The site addressed here on the molecular chaperone Tir is chemically mixed: a dense group of carboxylates, which are costly to strip of water, lies beside nonpolar side chains on β-strands. An antibody Fv has to meet both with one set of loops. All structures and binding effects described here come from computation, not from experiment.

Target sequence: MSENFKKVKAFLQELEYTILQENSDEELFVVEKDDAGITNLIIDCEDPIVIIEGVLFDVKTKTTELFESLLKKNREIIHGAFVLDETGTKVFFRDTLQLENLDLNELEASLNSLELLLSEYATEIIEFSK

Starting Fv: VH: QVQLKQSDAELVKPGASVKISCKASGYEFTIYAMHWVKQKPEQGLDWIGYIKARRGRAKYNEKFKDKVTLTADKSSSTASMHLNSLTSEDSAVYFCKRSEDPKDYWGQGTTLTVSS VL: DILMTQSHKFMSTSVGDRVSITCKASQDVEDELAWYQQKPGRSPKVLIYSASTRSTGVPDRFTGSGSGTDFTLTISNVQSEDLTDYFCQQDYSKPRTFGVGTKLELK

In silico complex, binder last:
């Protein structure tokens, strides 16, 4: 188990995330924070970066209006972004941070951005998933 | 239920290349590494390496680094091992396995025979 | 690479007996050792992980012990289905390495 993986674990615990899965060979966590609406969030240590990824919704109908709306919302997101999967059928939150000298504040800022995104766009995410 | 289904046995000529596949089901393919193991008759097991499907990042036992290429296809939940420049020393049973104790899952094995 | 040594390739026993299979690591692997059972033509099956923790569904007659460099798999009340191959594997350092195995045979 790498020192960076142990460090990220300690940060997640300090931020009161529940670790659902800890895969030490893959250097990956699956986490949740129920009171923030975060479920099955992936924290993936891929030296030299950590990748934070969570599925937000499935795309039922691909439209220019949907994708334009998501791209415009990305201007308002402080850390991370709405992204599509390779097939264009799922929308994710995704952020990447450098592992070198990663501190609690940096990880917290990325996770708080997701928390804010979910609280601010909850209604629209529900409508987009219909 | 977790299952790892490997491709059928292969009979190939020296100098050729071969692809052995491992189709995963019953779990989230992208959060577990897929490991590959070689077993020759009457010999121990050799760990070949693993691949992490999320980004296709592979790590290899140095012994196999020039022989093997590991790939993963997230859309089909299939990991594959490519062996190049085959010799009789590559004749073996090859297993895929999902990592993580306590739930250690193995494919059924793929027999590779390299014969002229 | 960490060499895993099983001193006996073959061990003879009788149904109902108690047998111990040993495994020695060339360096300290803490408790990061697993024991596997493999029947002919089948894939390996984990019996014990973390030196002493029995995997789900493994009978109580299988017991793992040891730490550091010296490890033992003990089978009490040997059954006929237990007469097969057993090997250890360390998960402490890459590359992960295996013992060559011990075949348990009917006396």
């Amino acid at each position: 188990m790498s020192e960076n993986f142990k460090k990220v674990k300690a940060f997640l615990q300090e931020l009161e995330y529940t670790i659902l899965q800890e895969n030490s060979d893959e250097e990956l966590f699956v986490v949740e924070k129920d009171d923030a609406g975060i479920t099955n969030l992936i924290i993936d240590c891929e030296d030299p970066i950590v990748i934070i990824e969570g599925v937000l919704f499935d795309v039922k109908t691909k439209t220019t209006e949907l994708f334009e709306s998501l791209l415009k919302k990305n201007r308002e997101i402080i850390h991370g972004a709405f992204v599509l999967d390779e097939t264009g059928t799922k929308v994710f939150f995704r952020d990447t941070l450098q592992l070198e000298n990663l501190d609690l504040n940096e990880l917290e800022a990325s996770l708080n951005s997701l928390e804010l995104l979910l609280s601010e766009y909850a209604t629209e995410i529900i409508e987009f998933s219909k | 239920q977790v299952q790892l289904k490997q491709s059928d046995a292969e009979l190939v000529k020296p100098g050729a290349s071969v692809k052995i596949s491992c189709k995963a089901s019953g779990y989230e393919f992208t959060i577990y590494a897929m490991h590959w193991v070689k077993q020759k008759p009457e010999q121990g097991l050799d760990w070949i390496g693993y691949i992490k499907a999320r980004r296709g990042r592979a790590k290899y036992n140095e012994k196999f680094k020039d022989k093997v290429t590991l790939t993963a296809d997230k859309s089909s939940s299939t990991a594959s091992m490519h062996l190049n420049s085959l010799t009789s020393e590559d004749s073996a049973v090859y297993f895929c396995k999902r990592s993580e104790d306590p739930k250690d899952y193995w494919g059924q094995g793929t027999t590779l025979t390299v014969s002229s | 690479d960490i060499l895993m040594t099983q001193s006996h390739k073959f061990m003879s026993t009788s149904v109902g007996d108690r047998v111990s299979i040993t495994c020695k690591a060339s360096q300290d692997v803490e408790d990061e050792l697993a024991w596997y059972q493999q029947k002919p033509g089948r894939s390996p099956k984990v019996l014990i992980y973390s030196a002493s923790t029995r995997s789900t569904g493994v009978p109580d007659r299988f017991t793992g012990s040891g730490s550091g460099t010296d490890f033992t798999l003990t089978i009490s009340n040997v059954q006929s289905e237990d007469l097969t191959d057993y090997f250890c594997q360390q998960d402490y350092s890459k590359p992960r390495t295996f013992g060559v195995g011990t075949k348990l045979e009917l006396k």

Binder residues are marked HC (heavy chain) or LC (light chain), and unmarked residues belong to the target. Numbering is sequential along each chain. At the start, HC Lys52, HC Arg54 and HC Arg57 in CDR-H2 form salt bridges across Asp44, Glu46 and Glu53. LC Lys94 and LC Arg96 in CDR-L3 pair with Asp25, and HC Ile31 in CDR-H1 rests on Leu28 and Val30.

Round 1 introduces HC Y32I + HC R54S, and the variant scores below the starting design, which remains the baseline. HC Tyr32 lies against Asn23, while HC Arg54 touches Ile42 and pairs with Asp44 and Glu53. Serine cannot supply that charge, a plausible cost, but the variant cannot be placed reliably enough to read its contacts.

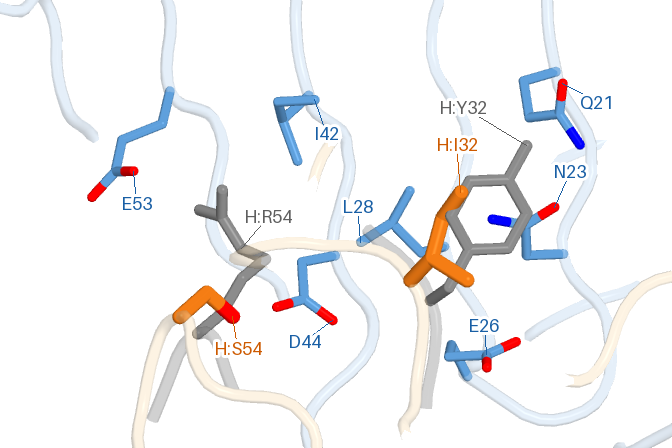
HC Y32I + HC R54S on the earlier pose near Asn23, Asp44 and Glu53, with old side chains gray, new ones orange and target residues blue. Here and below, any dashes link polar atoms that lie close in one sampled model; the text follows the consensus of the predictions, so the two can differ.

With HC Y50N + HC S99R in round 2, predicted affinity is lower. HC Tyr50 in CDR-H2 and HC Ser99 in CDR-H3 only graze Asp25 beforehand, and the variant has no dependable pose, so contacts leave the decline unexplained.

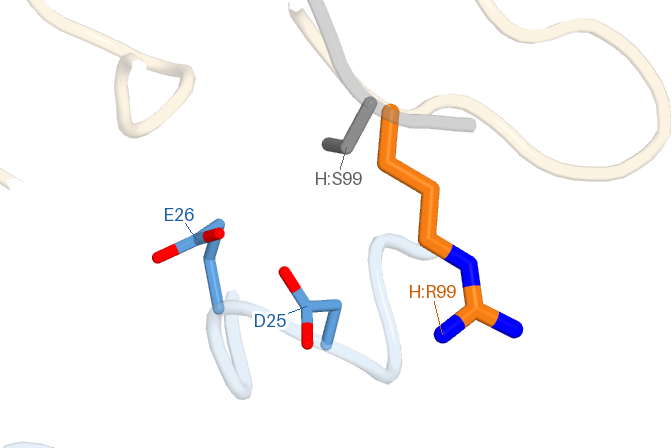
HC S99R beside Asp25 and Glu26.

Round 3 combines HC I31F + LC E32R and gives a far better predicted binder, which becomes the baseline. The pose shifts. HC Ile31's contacts with Asn23, Leu28 and Val30 give way to a phenyl ring seated against Ile42, Glu53, Gly54, Val55 and Phe92, and nearby HC Glu28 reaches Lys90 and Phe92. In CDR-L1, LC Arg32 hydrogen-bonds to Ser24, where the glutamate had no stable partner. Covering a largely nonpolar patch and reversing a negative charge near an acidic loop may both contribute.

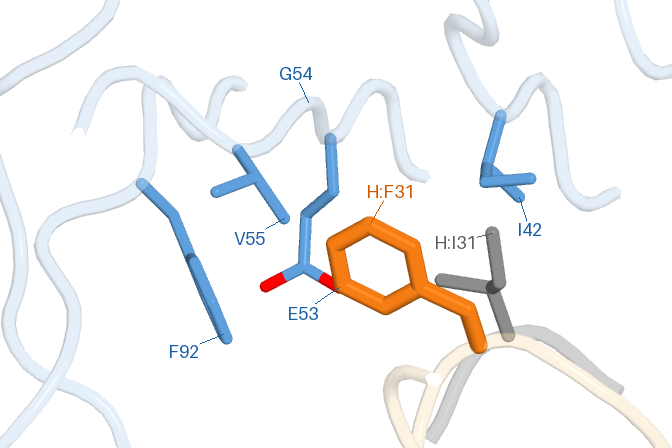
HC I31F among Ile42, Val55 and Phe92, with the old binder overlaid on the new pose.

In round 4, HC R55W + LC R96F is expected to hurt. HC Arg55 in CDR-H2 pairs with Glu46, whereas tryptophan lies against it and hydrogen-bonds to Asp44. LC Phe96 touches Asp25 but forfeits the arginine's salt bridges to Asp25 and Glu26, and the pose moves. Removing two cations without replacement probably leaves these acids poorly compensated.

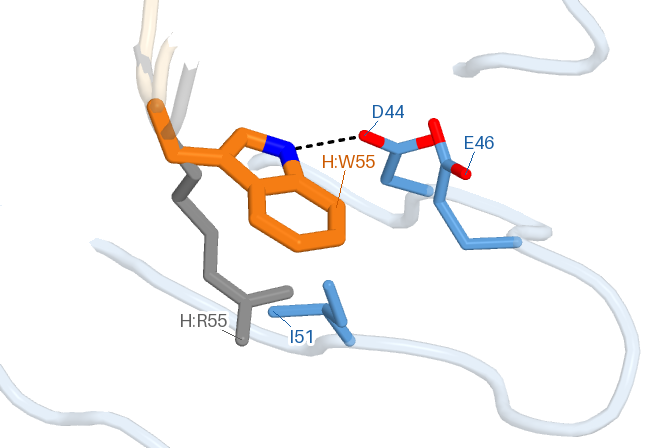
HC R55W near Asp44, Glu46 and Ile51, with the old binder overlaid on the new pose.

Round 5 tests HC Y50K + LC R96Y, and computed binding goes down sharply. In the baseline pose, HC Tyr50 lies along Asp25 and Glu26 and hydrogen-bonds to the Asp25 backbone; lysine offers only a salt bridge to Glu26. LC Tyr96 trades the arginine's ion pairs for a hydrogen bond and packing at Asp25. A new charge apparently cannot make up for the combined losses.

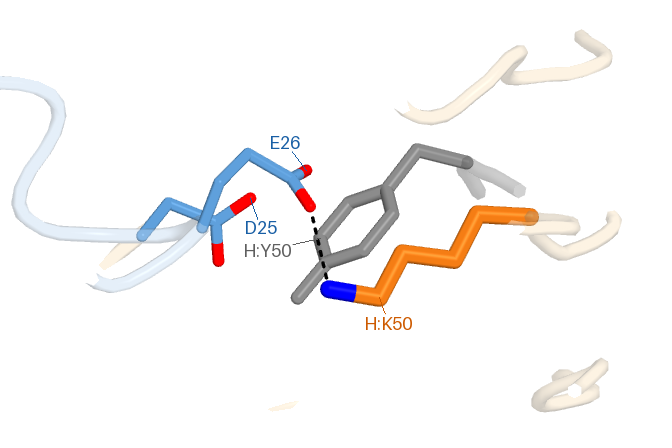
HC Y50K beside Asp25 and Glu26.

HC Y32W + HC D101V, in round 6, leaves predicted affinity about the same and is not kept. HC Trp32 turns glancing contacts with Gln21, Val30 and Ile42 into closer packing, and HC Val101 in CDR-H3 does likewise at Gln21. The added contact brings no evident net benefit.

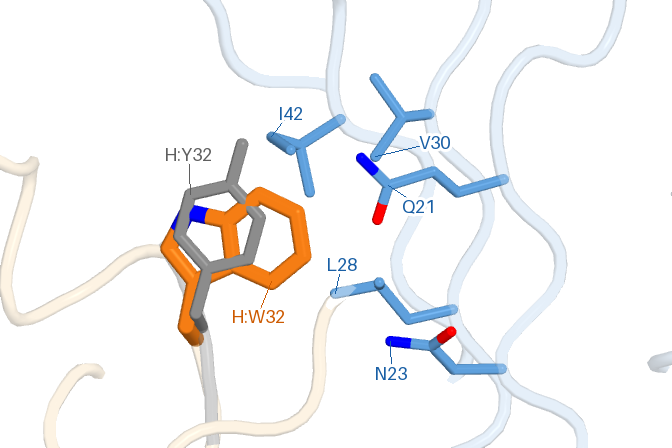
HC Y32W near Gln21, Val30 and Ile42.

Round 7 makes HC F31L + HC D101N, which scores far below the baseline. The pose shifts, and HC Leu31 returns to Asn23, Leu28 and Val30, keeping only Ile42 from the phenylalanine's patch. HC Asn101 has no stable partner, but the aspartate made little contact either, so loss of the aromatic ring is the likelier cause.

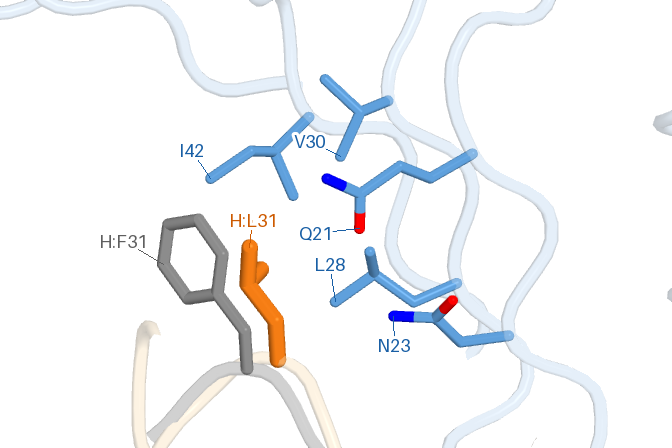
HC F31L near Leu28, Val30 and Ile42, with the old binder overlaid on the new pose.

With HC S99K + LC R96F in round 8, computed binding goes up, and both substitutions are carried forward. HC Ser99 hardly reaches the target, whereas lysine extends along Asn23 and forms a salt bridge with Asp25. LC Phe96 again exchanges ion pairs for packing against Asp25, and LC Lys94 also loses its salt bridge there. The contrast with round 4 suggests that LC Arg96 is dispensable when a new cation serves Asp25 and HC Arg55 stays in place.

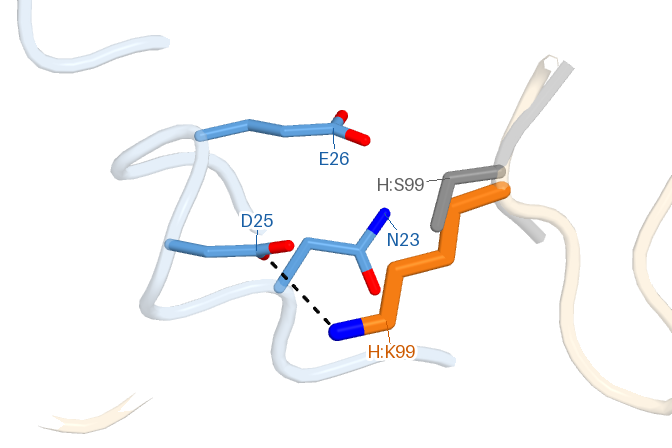
HC S99K beside Asn23, Asp25 and Glu26.

Round 9 applies HC E100A + HC D101N; predicted affinity is higher, and the variant becomes the baseline. HC Ala100, like the glutamate before it, only brushes Gln21. HC Asn101 replaces the aspartate's contact with Gln21 with a hydrogen bond to Asn23. Elsewhere, LC Glu30 gains a salt bridge to Lys6. Removing two carboxylates from CDR-H3 plausibly eases repulsion from the acidic surface, an effect that needs no direct contact.

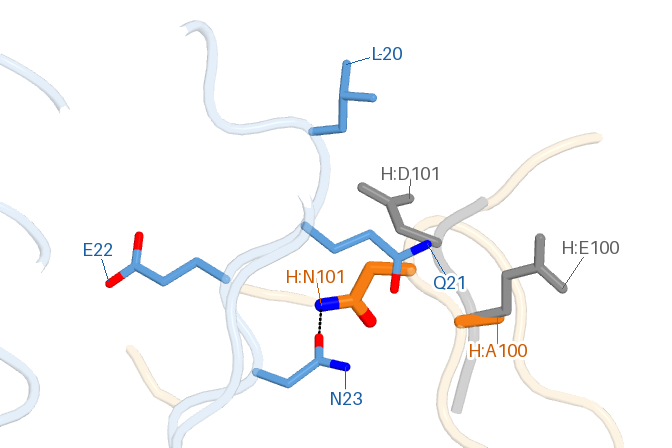
HC E100A + HC D101N near Gln21, Glu22 and Asn23.

In round 10, HC R54Y + LC Y92F yields a far poorer predicted binder. HC Tyr54 packs broadly and hydrogen-bonds to Asp44, but the salt bridges to Asp44 and Glu53 are gone. LC Phe92 scarcely meets Met1, which the tyrosine held through packing and a backbone hydrogen bond. Either loss could matter, as could HC Phe31 parting from Glu53 and Gly54.

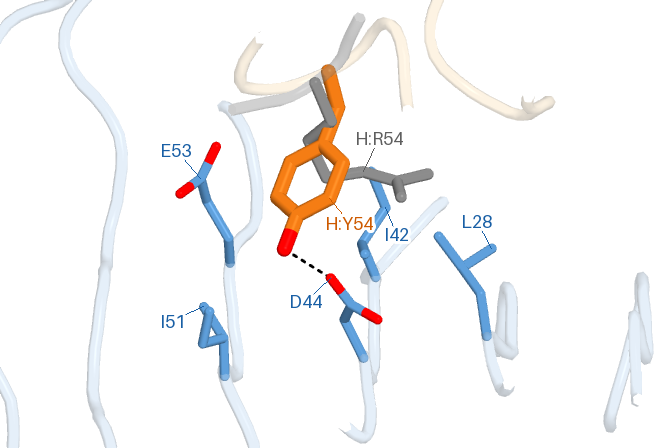
HC R54Y near Ile42, Asp44 and Glu53, with the old binder overlaid on the new pose.

Round 11 pairs HC F31L + HC A33G, and predicted affinity is much lower. In a shifted pose, HC Leu31 touches Val30 and Ile42 but misses Val55 and Phe92. HC Gly33 loses the alanine's packing and backbone hydrogen bond at Glu26. As in round 7, leucine seems a poor stand-in for the ring, although glycine may add to the cost.

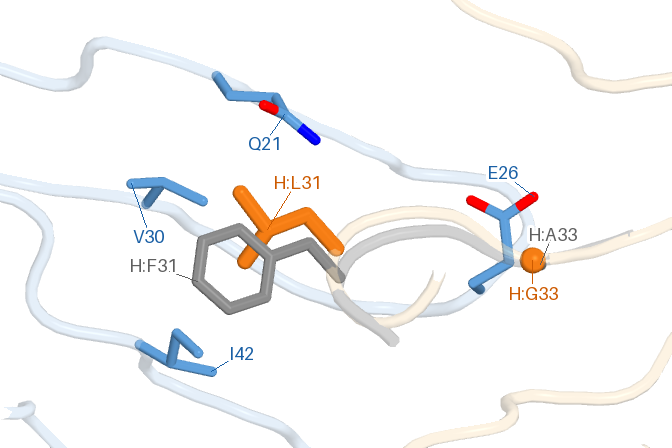
HC F31L + HC A33G near Glu26, Val30 and Ile42, with the old binder overlaid on the new pose.

HC F31P + HC K52R follows in round 12 and scores far below the baseline. Of the phenylalanine's partners, proline retains only Ile42. HC Arg52 preserves the lysine's hydrogen bond to the Glu26 backbone and its salt bridge to Asp44, and adds one to Glu46. This points to the small, rigid proline as the main liability.

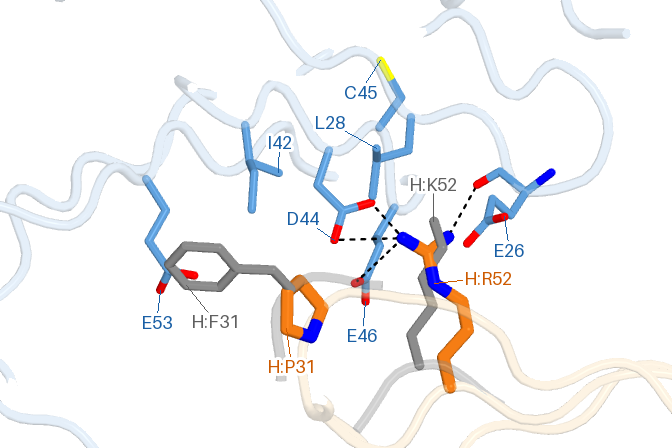
HC F31P + HC K52R near Glu26, Ile42, Asp44 and Glu46.

Round 13 brings HC A33S + HC K52G, which is expected to hurt greatly. HC Ser33 hydrogen-bonds to Asp25 instead of holding Glu26, and HC Gly52 has no side chain to span Glu26 and Asp44. The pose shifts and HC Phe31 loses part of its patch, suggesting that these polar contacts also help position the ring.

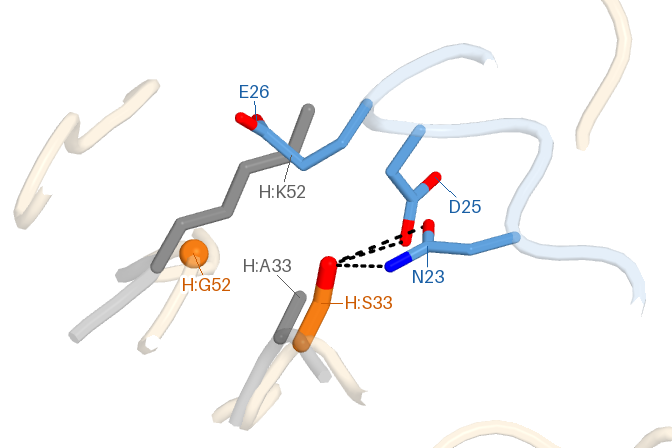
HC A33S + HC K52G near Asp25 and Glu26, with the old binder overlaid on the new pose.

With HC K52G + HC R57H in round 14, computed binding goes down steeply. HC His57 contacts Glu26, whereas the arginine lay against Glu46. The lysine's links to Glu26 and Asp44 disappear again, and the pose moves. Since rounds 13 and 14 share HC K52G, the missing lysine is the simplest explanation, though it is never removed alone.

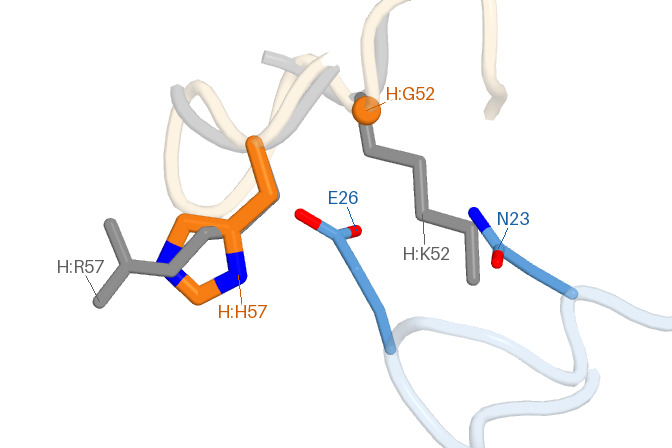
HC K52G + HC R57H near Asn23 and Glu26, with the old binder overlaid on the new pose.

The best design overall is the baseline from round 9, carrying HC I31F + HC S99K + HC E100A + HC D101N + LC E32R + LC R96F. It is a far better predicted binder than the starting Fv, and its interface is modelled with confidence.

Final Fv: VH: QVQLKQSDAELVKPGASVKISCKASGYEFTFYAMHWVKQKPEQGLDWIGYIKARRGRAKYNEKFKDKVTLTADKSSSTASMHLNSLTSEDSAVYFCKRKANPKDYWGQGTTLTVSS VL: DILMTQSHKFMSTSVGDRVSITCKASQDVEDRLAWYQQKPGRSPKVLIYSASTRSTGVPDRFTGSGSGTDFTLTISNVQSEDLTDYFCQQDYSKPFTFGVGTKLELK

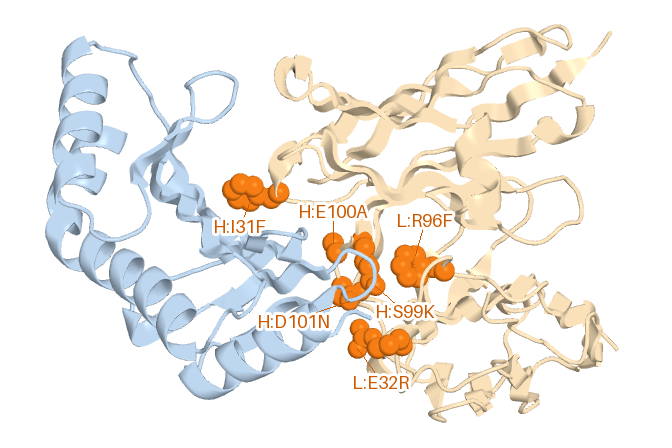
The whole final complex, with the target pale blue, the binder pale orange and side chains that differ from the start as orange spheres.

For this target, the predictions favor an aromatic anchor supported by well-placed cations, although each position's role is inferred from paired substitutions. The anchor is HC Phe31, set against Ile42, Val55 and Phe92. The cations are HC Lys52 at Asp44 and the Glu26 backbone, HC Arg54 at Asp44 and Glu53, HC Arg55 at Glu46, and HC Lys99 at Asp25. Around the Ser24–Glu26 loop, the favored design keeps a small HC Ala33, aromatic HC Tyr50 and LC Phe96, and a basic LC Arg32, with neutral residues at HC positions 100 and 101.

The predictions disfavor leucine or proline in place of the anchor, and the loss of basic side chains from CDR-H2. They do not reject every acid, since LC Glu30 finds a partner in Lys6, nor do they reward every added cation or contact. Extra charge or bulk is expected to help where it meets a complementary partner and leaves the anchor seated.